# Reading the interface between a minibinder and a hemerythrin-like protein

The target is a hemerythrin-like domain-containing protein from Micromonosporaceae. Its binding site is mainly helical, with a tyrosine-bearing hydrophobic patch alongside arginines and acidic residues.

Target sequence: MSTNPIQHQMSSPGLGAQAQPSAAGPGTVASRAVAPQVVAPRAVAPQVVAPEATGPEVAALRAARRHRAALLGEIHFLEQALAAPAREPGWRHRVGDRLGGLRGAFVEHMVLTEGPEGLYAELLDHAPRLARGVHVLIREHAAVEATMTALQRRVDLPEITASELRNWTTDLLRELARHRQRGADLVYEAYQTDIGGET

Starting minibinder, 77 residues: PTEHEIYIEKFKDLIRAIIEAVETTTSDELRHQFKSLWEDVIIALLLLEKSGGVSLDDFKEAYRKYAATFARLAALM

Here is the predicted structure of the unmutated complex.
Amino acid sequence: MSTNPIQHQMSSPGLGAQAQPSAAGPGTVASRAVAPQVVAPRAVAPQVVAPEATGPEVAALRAARRHRAALLGEIHFLEQALAAPAREPGWRHRVGDRLGGLRGAFVEHMVLTEGPEGLYAELLDHAPRLARGVHVLIREHAAVEATMTALQRRVDLPEITASELRNWTTDLLRELARHRQRGADLVYEAYQTDIGGET
Amino acid sequence: PTEHEIYIEKFKDLIRAIIEAVETTTSDELRHQFKSLWEDVIIALLLLEKSGGVSLDDFKEAYRKYAATFARLAALM
Repeated sequence: MSTNPIQHQMSSPGLGAQAQPSAAGPGTVASRAVAPQVVAPRAVAPQVVAPEATGPEVAALRAARRHRAALLGEIHFLEQALAAPAREPGWRHRVGDRLGGLRGAFVEHMVLTEGPEGLYAELLDHAPRLARGVHVLIREHAAVEATMTALQRRVDLPEITASELRNWTTDLLRELARHRQRGADLVYEAYQTDIGGET
Repeated sequence: PTEHEIYIEKFKDLIRAIIEAVETTTSDELRHQFKSLWEDVIIALLLLEKSGGVSLDDFKEAYRKYAATFARLAALM
């Protein structure tokens, strides 16, 4: 079993597998929720409708929204490819193809979160106390991307067994799930309410 | 109220329901799934508030999808 030196590429342990929402029927659980105050007012730009807001902030949010769906889709495609029996003809090729798609989606995720008008800049403007969490996420970006690159280079190497490739790719998906959990935790903390909104 | 304003309030109501679900569930996996939904809903709400002239039909469909996801997750509690 030959393992790339992946630990340096993953500076934090990942999170467990993410559950995936599918399409679902209508229905709102009208709630006994204690309504938190405040989330919307910081986000409220002027109520006056501008002709399609064209600032880089709006463009970045639109791209982030579109891209979250794409990233999840690529995760599911790779999971499906891995779930197939490794002795199926073309299994390695399909895993490699899906890993390439996931890698492209993840690079786009890095750009859209780390850029100067990206989601992390929004988080830090809204909740500067979360800076350490944002820095952790950025380090995890580099580690996950490096792991994806290393796996891509090895997919077709004859000395890598299907079992090794499955194990490494499963470990990557677990780390990605943990990264996504940490990211969601940070957004939750930032927008639930500042300090006073902790349950 | 305009239909745009109605959907902003619907997204805010969904946000409040997600917060309660996060606070009441004992499942770490469900809590994570609710927080992932939260991120999607927050981004959509921020867009609605900044871009009041954008295609409301896209956000109506997004609301139906997110509300359905919430209901499915809540049924697992």

Every structure and binding outcome here comes from computation, with no measurement behind it. Each mutant is compared with the reference, the best design so far. Residues belong to the binder unless marked as the target's.

## 1. K35F

Would swapping the reference for the K35F mutant improve the binder?

Prediction: No, a large setback. In helix 2, Lys35 forms a salt bridge with target Asp185 and rests against target Tyr188. Phenylalanine cannot pair with the acid, which may explain why the mutant has no reliable modelled pose.

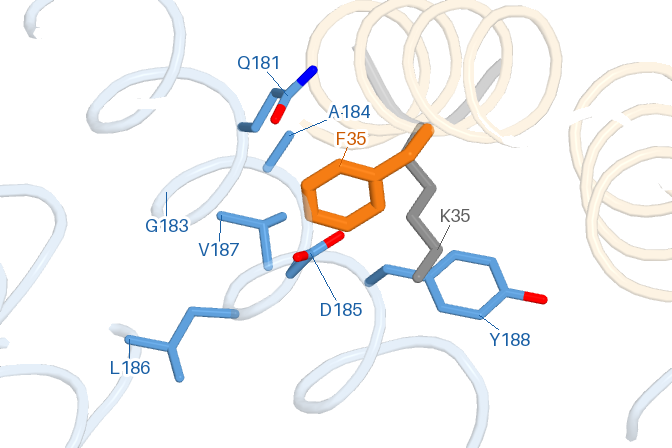
K35F overlaid on the reference pose near target Asp185 and Tyr188, with the old side chain gray, the new one orange and target residues blue. In every panel, a dashed line is a polar contact in that particular model; the discussion ignores those that don't recur across predictions.

## 2. K50G

What does K50G do to the interaction with the target?

Prediction: It loosens the interaction greatly. Lys50, in helix 2, pairs with target Glu57 and lies against target Val58 and Leu61. Glycine, lacking a side chain, only grazes target Ala53. As the binder shifts, His32 gains a hydrogen bond to target Gln181 and Glu23 loses one to target Gln192.

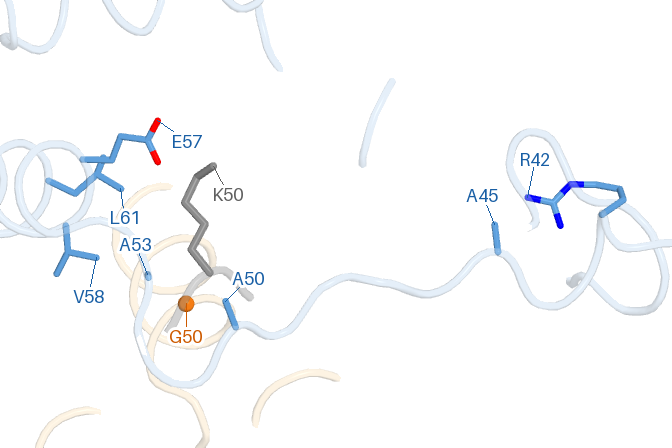
K50G with target Ala53, Glu57, Val58 and Leu61.

## 3. S36V

Should S36V be avoided?

Prediction: Yes, binding drops. Ser36, in helix 2, makes a backbone hydrogen bond with target Arg68, which valine merely brushes. The branched side chain may disturb the local fit, consistent with the shifted pose.

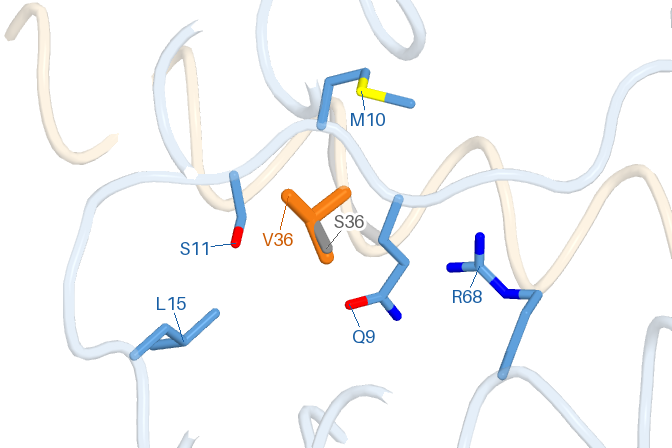
S36V near target Leu15 and Arg68, with the reference overlaid on the new pose.

## 4. R16I

Does binding survive R16I intact?

Prediction: No, it weakens. Neither residue holds a steady target contact at this helix 1 position. The binder docks differently, but direct contacts do not explain why.

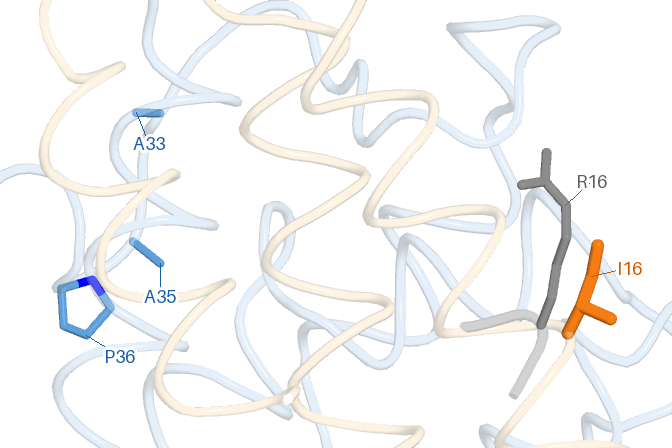
R16I with target Ala33, Ala35 and Pro36.

## 5. K50R

Would replacing the reference with the K50R mutant improve the binder?

Prediction: No, a setback. Arginine keeps the positive charge but, in a different pose, pairs with target Glu122 instead of target Glu57. Side-chain shape apparently matters here as well as charge.

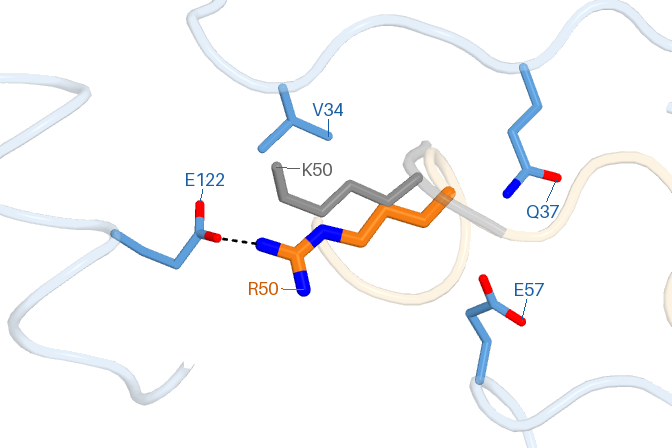
K50R near target Glu57 and Glu122, with the reference overlaid on the new pose.

## 6. E39K

How does E39K affect the interaction?

Prediction: It loosens the interaction sharply. Glu39, in helix 2, forms a salt bridge with target Arg68 and touches target Val187. Lysine probably repels that arginine, and no dependable pose emerges.

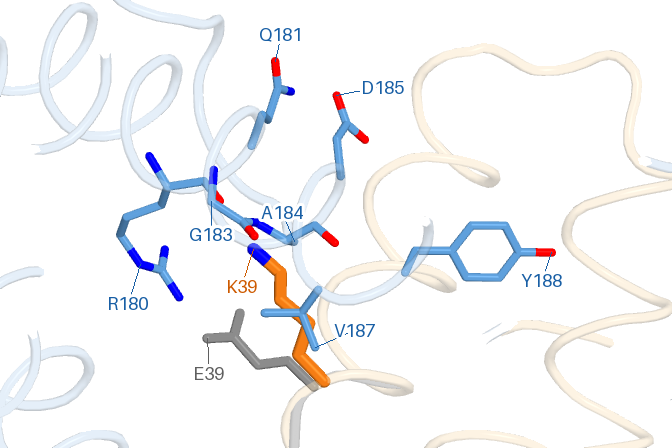
E39K overlaid on the reference pose near target Arg180, Ala184 and Val187.

## 7. E23L

Should E23L be avoided?

Prediction: Yes, binding drops steeply. From helix 1, Glu23 hydrogen-bonds to target Gln192. Leucine's nonpolar side chain cannot do so and finds no lasting partner, while the binder adopts another pose.

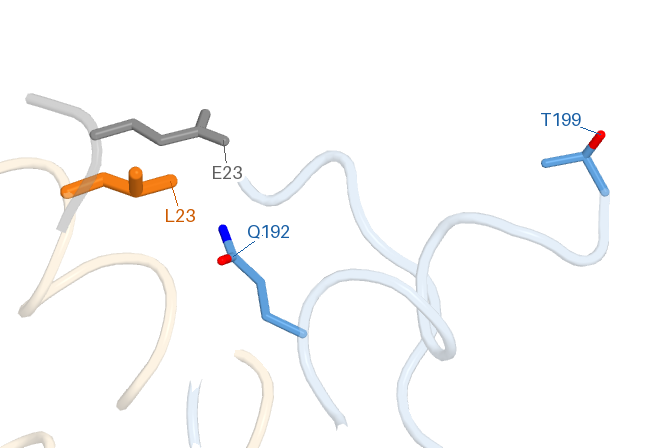
E23L with target Gln192 and Thr199.

## 8. H32D

Does binding come through H32D intact?

Prediction: No, it weakens. His32, in helix 2, sits against target Gln18 and Gln181, hydrogen-bonding to the former. The smaller aspartate bonds only to target Gln181, and the shifted Lys35 loses its packing against target Asp185. The new bond seems insufficient to offset these losses.

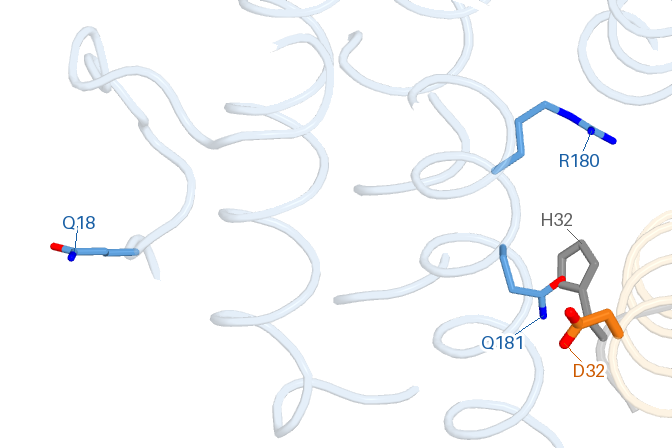
H32D with target Gln18, Arg180 and Gln181.

## 9. E20I

Would swapping the reference for the E20I mutant improve the binder?

Prediction: Yes, an improvement. Neither side chain at this helix 1 position steadily touches the target, and the shifted pose loses the hydrogen bond from Glu23 to target Gln192. The contacts leave the gain unexplained. This mutant becomes the reference.

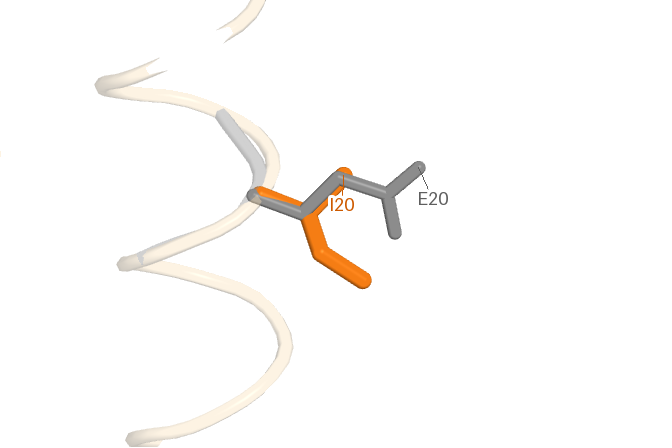
E20I with the earlier binder overlaid on the new pose and no target residue close enough to draw.

## 10. Y66M

What does Y66M do to the interaction?

Prediction: Nothing notable; the interaction holds. Tyr66, in helix 3, leans on target Ala19 and Gln20, whereas methionine has no stable partner. Asp58 also loses its salt bridge with target Arg65 as the pose shifts. These contacts appear dispensable here, though the reference keeps tyrosine.

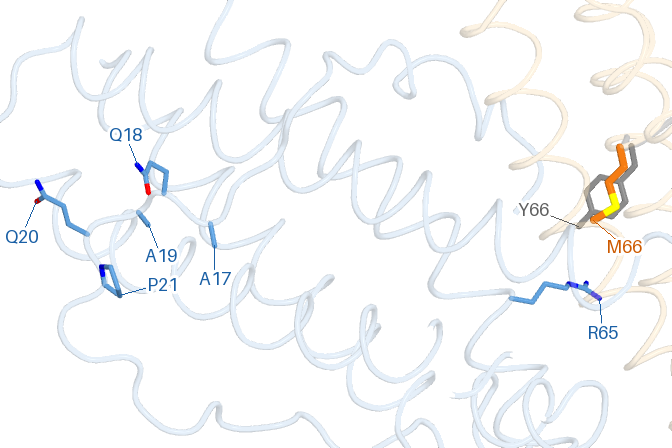
Y66M with target Ala19, Gln20 and Arg65.

## 11. K50T

Is K50T a change to avoid?

Prediction: Yes, binding falls sharply. Lys50 pairs with target Glu57 and touches target Leu61, but short, uncharged threonine only skims target Val58. Ile19 also slips off target Gln192. Alongside the glycine and arginine mutants, this suggests a need for lysine's combination of reach, charge and shape.

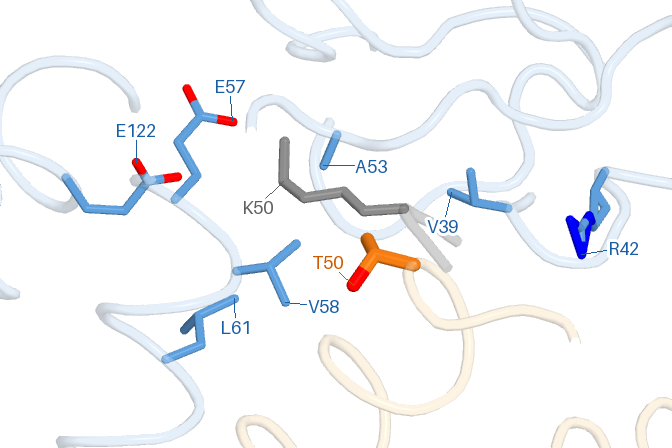
K50T with target Glu57, Val58 and Leu61.

## 12. D13K

Does binding survive D13K intact?

Prediction: No, it weakens greatly. This helix 1 position has no persistent target contact before or after. The charge reversal may act indirectly: the binder shifts, Lys35 loses its packing against target Asp185, and Asp58 loses its salt bridge with target Arg65.

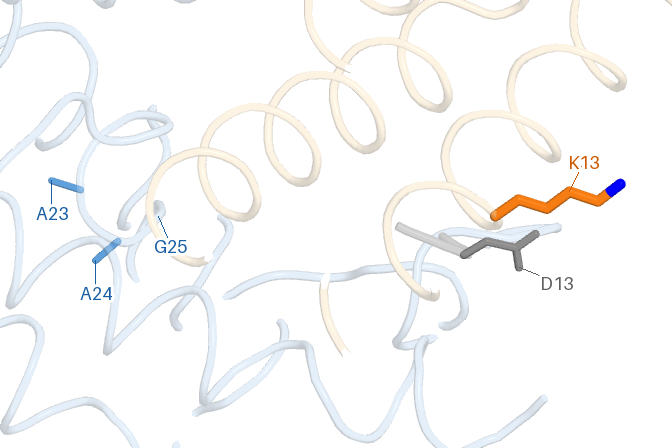
D13K with target Ala23, Ala24 and Gly25.

## 13. W38F

Would replacing the reference with the W38F mutant improve the binder?

Prediction: Yes, a large improvement. Trp38, in helix 2, nestles among target Val187, Tyr188, Tyr191 and Gln192. Phenylalanine keeps these neighbors while giving up a hydrogen bond to the backbone of target Val187. The smaller ring may fit the patch better, and in the adjusted pose Tyr66 gains a hydrogen bond to target Arg65. The reference becomes E20I+W38F.

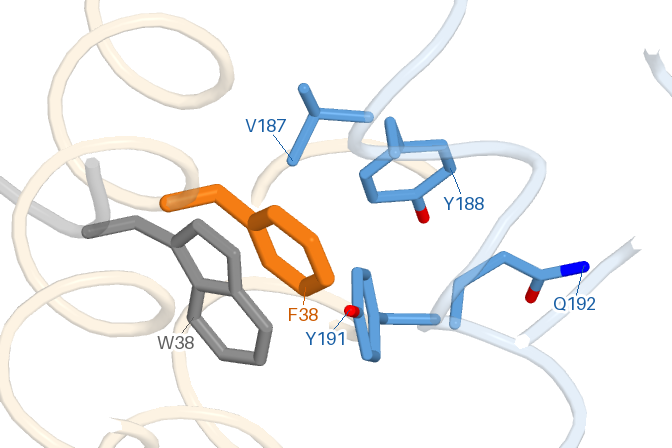
W38F with target Val187, Tyr188, Tyr191 and Gln192.

## 14. Q33M

How does Q33M affect the interaction?

Prediction: Very little; the interaction holds. Although the pose shifts, neither glutamine nor methionine consistently reaches the target from this helix 2 position, which may explain its tolerance. The reference keeps glutamine.

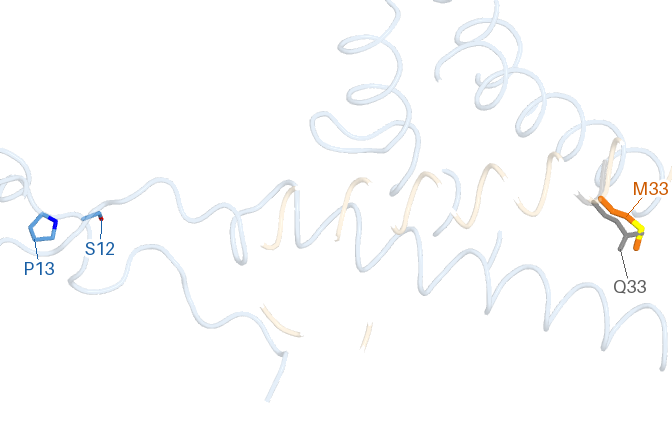
Q33M with target Ser12 and Pro13.

## 15. K65D

Should K65D be avoided?

Prediction: No, it boosts binding. Lys65, in helix 3, has no steady target partner, whereas aspartate forms a salt bridge with target Arg65, a likely source of the gain. As the binder shifts, Leu47 picks up target Glu57 and Ala60, and loop residue Ser55 hydrogen-bonds to the backbone of target Ala53. In exchange, Glu39 leaves target Arg68 and Ile43 leaves target Arg65. K65D joins the reference.

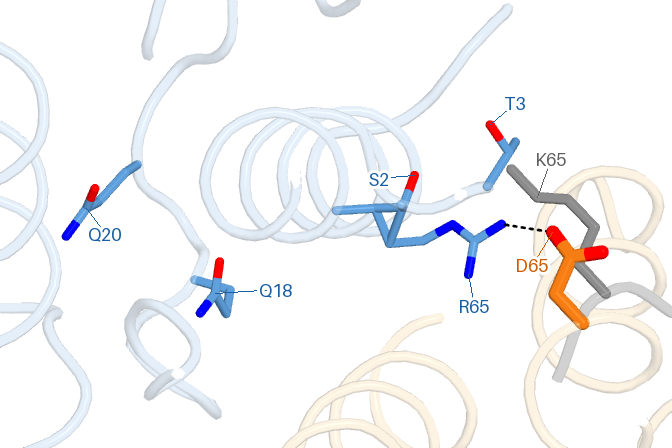
K65D with target Gln18, Gln20 and Arg65.

## 16. S36D

Does binding come through S36D intact?

Prediction: Yes, about unchanged. Serine's hydrogen bond to target Arg68 gives way to a salt bridge between aspartate and target Arg180, and the shifted Glu39 pairs with target Arg68 again. The cost of shedding water from these charges may cancel the benefit. The reference keeps serine.

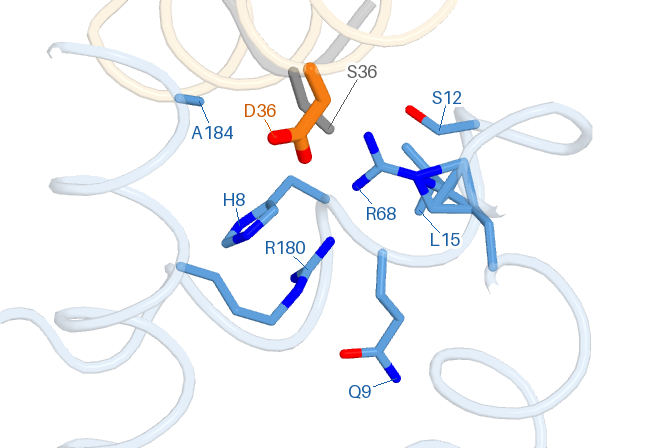
S36D with target Arg68, Arg180 and Ala184.

## What this target wants from a binder

The best design is E20I+W38F+K65D, predicted to bind far better than the start through a confidently modelled interface.

Final sequence: PTEHEIYIEKFKDLIRAIIIAVETTTSDELRHQFKSLFEDVIIALLLLEKSGGVSLDDFKEAYRDYAATFARLAALM

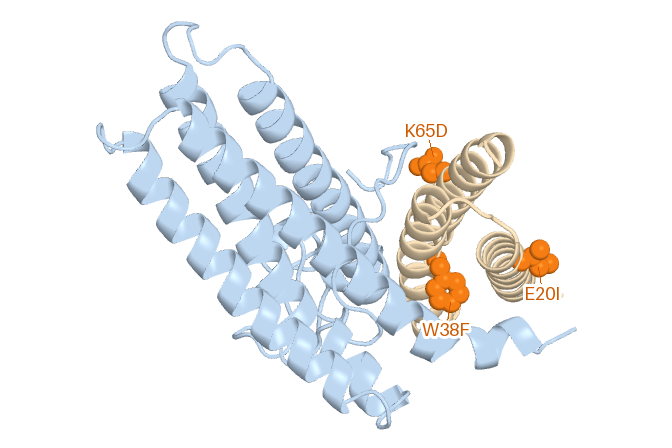
The final complex, with the target pale blue, the binder pale orange and the side chains of E20I+W38F+K65D as orange spheres.

The predictions favor a hydrophobic center with phenylalanine rather than tryptophan at position 38. Around it, Ile19, Val22, Ile42 and Leu46 cover target Tyr188 and Tyr191, although no mutant tests them.

They also favor matched charges: Lys35 with target Asp185, Lys50 near target Glu57, and Asp65 with target Arg65. Polar Glu23, His32 and Glu39 each outperform the replacement tried, while position 36 accepts serine or aspartate.

The models discourage replacing either of those lysines, making position 39 positive, or putting leucine at 23 or valine at 36. Residues without steady target contacts matter too: the predictions prefer Asp13, Arg16 and Ile20, possibly for their influence on how the binder sits.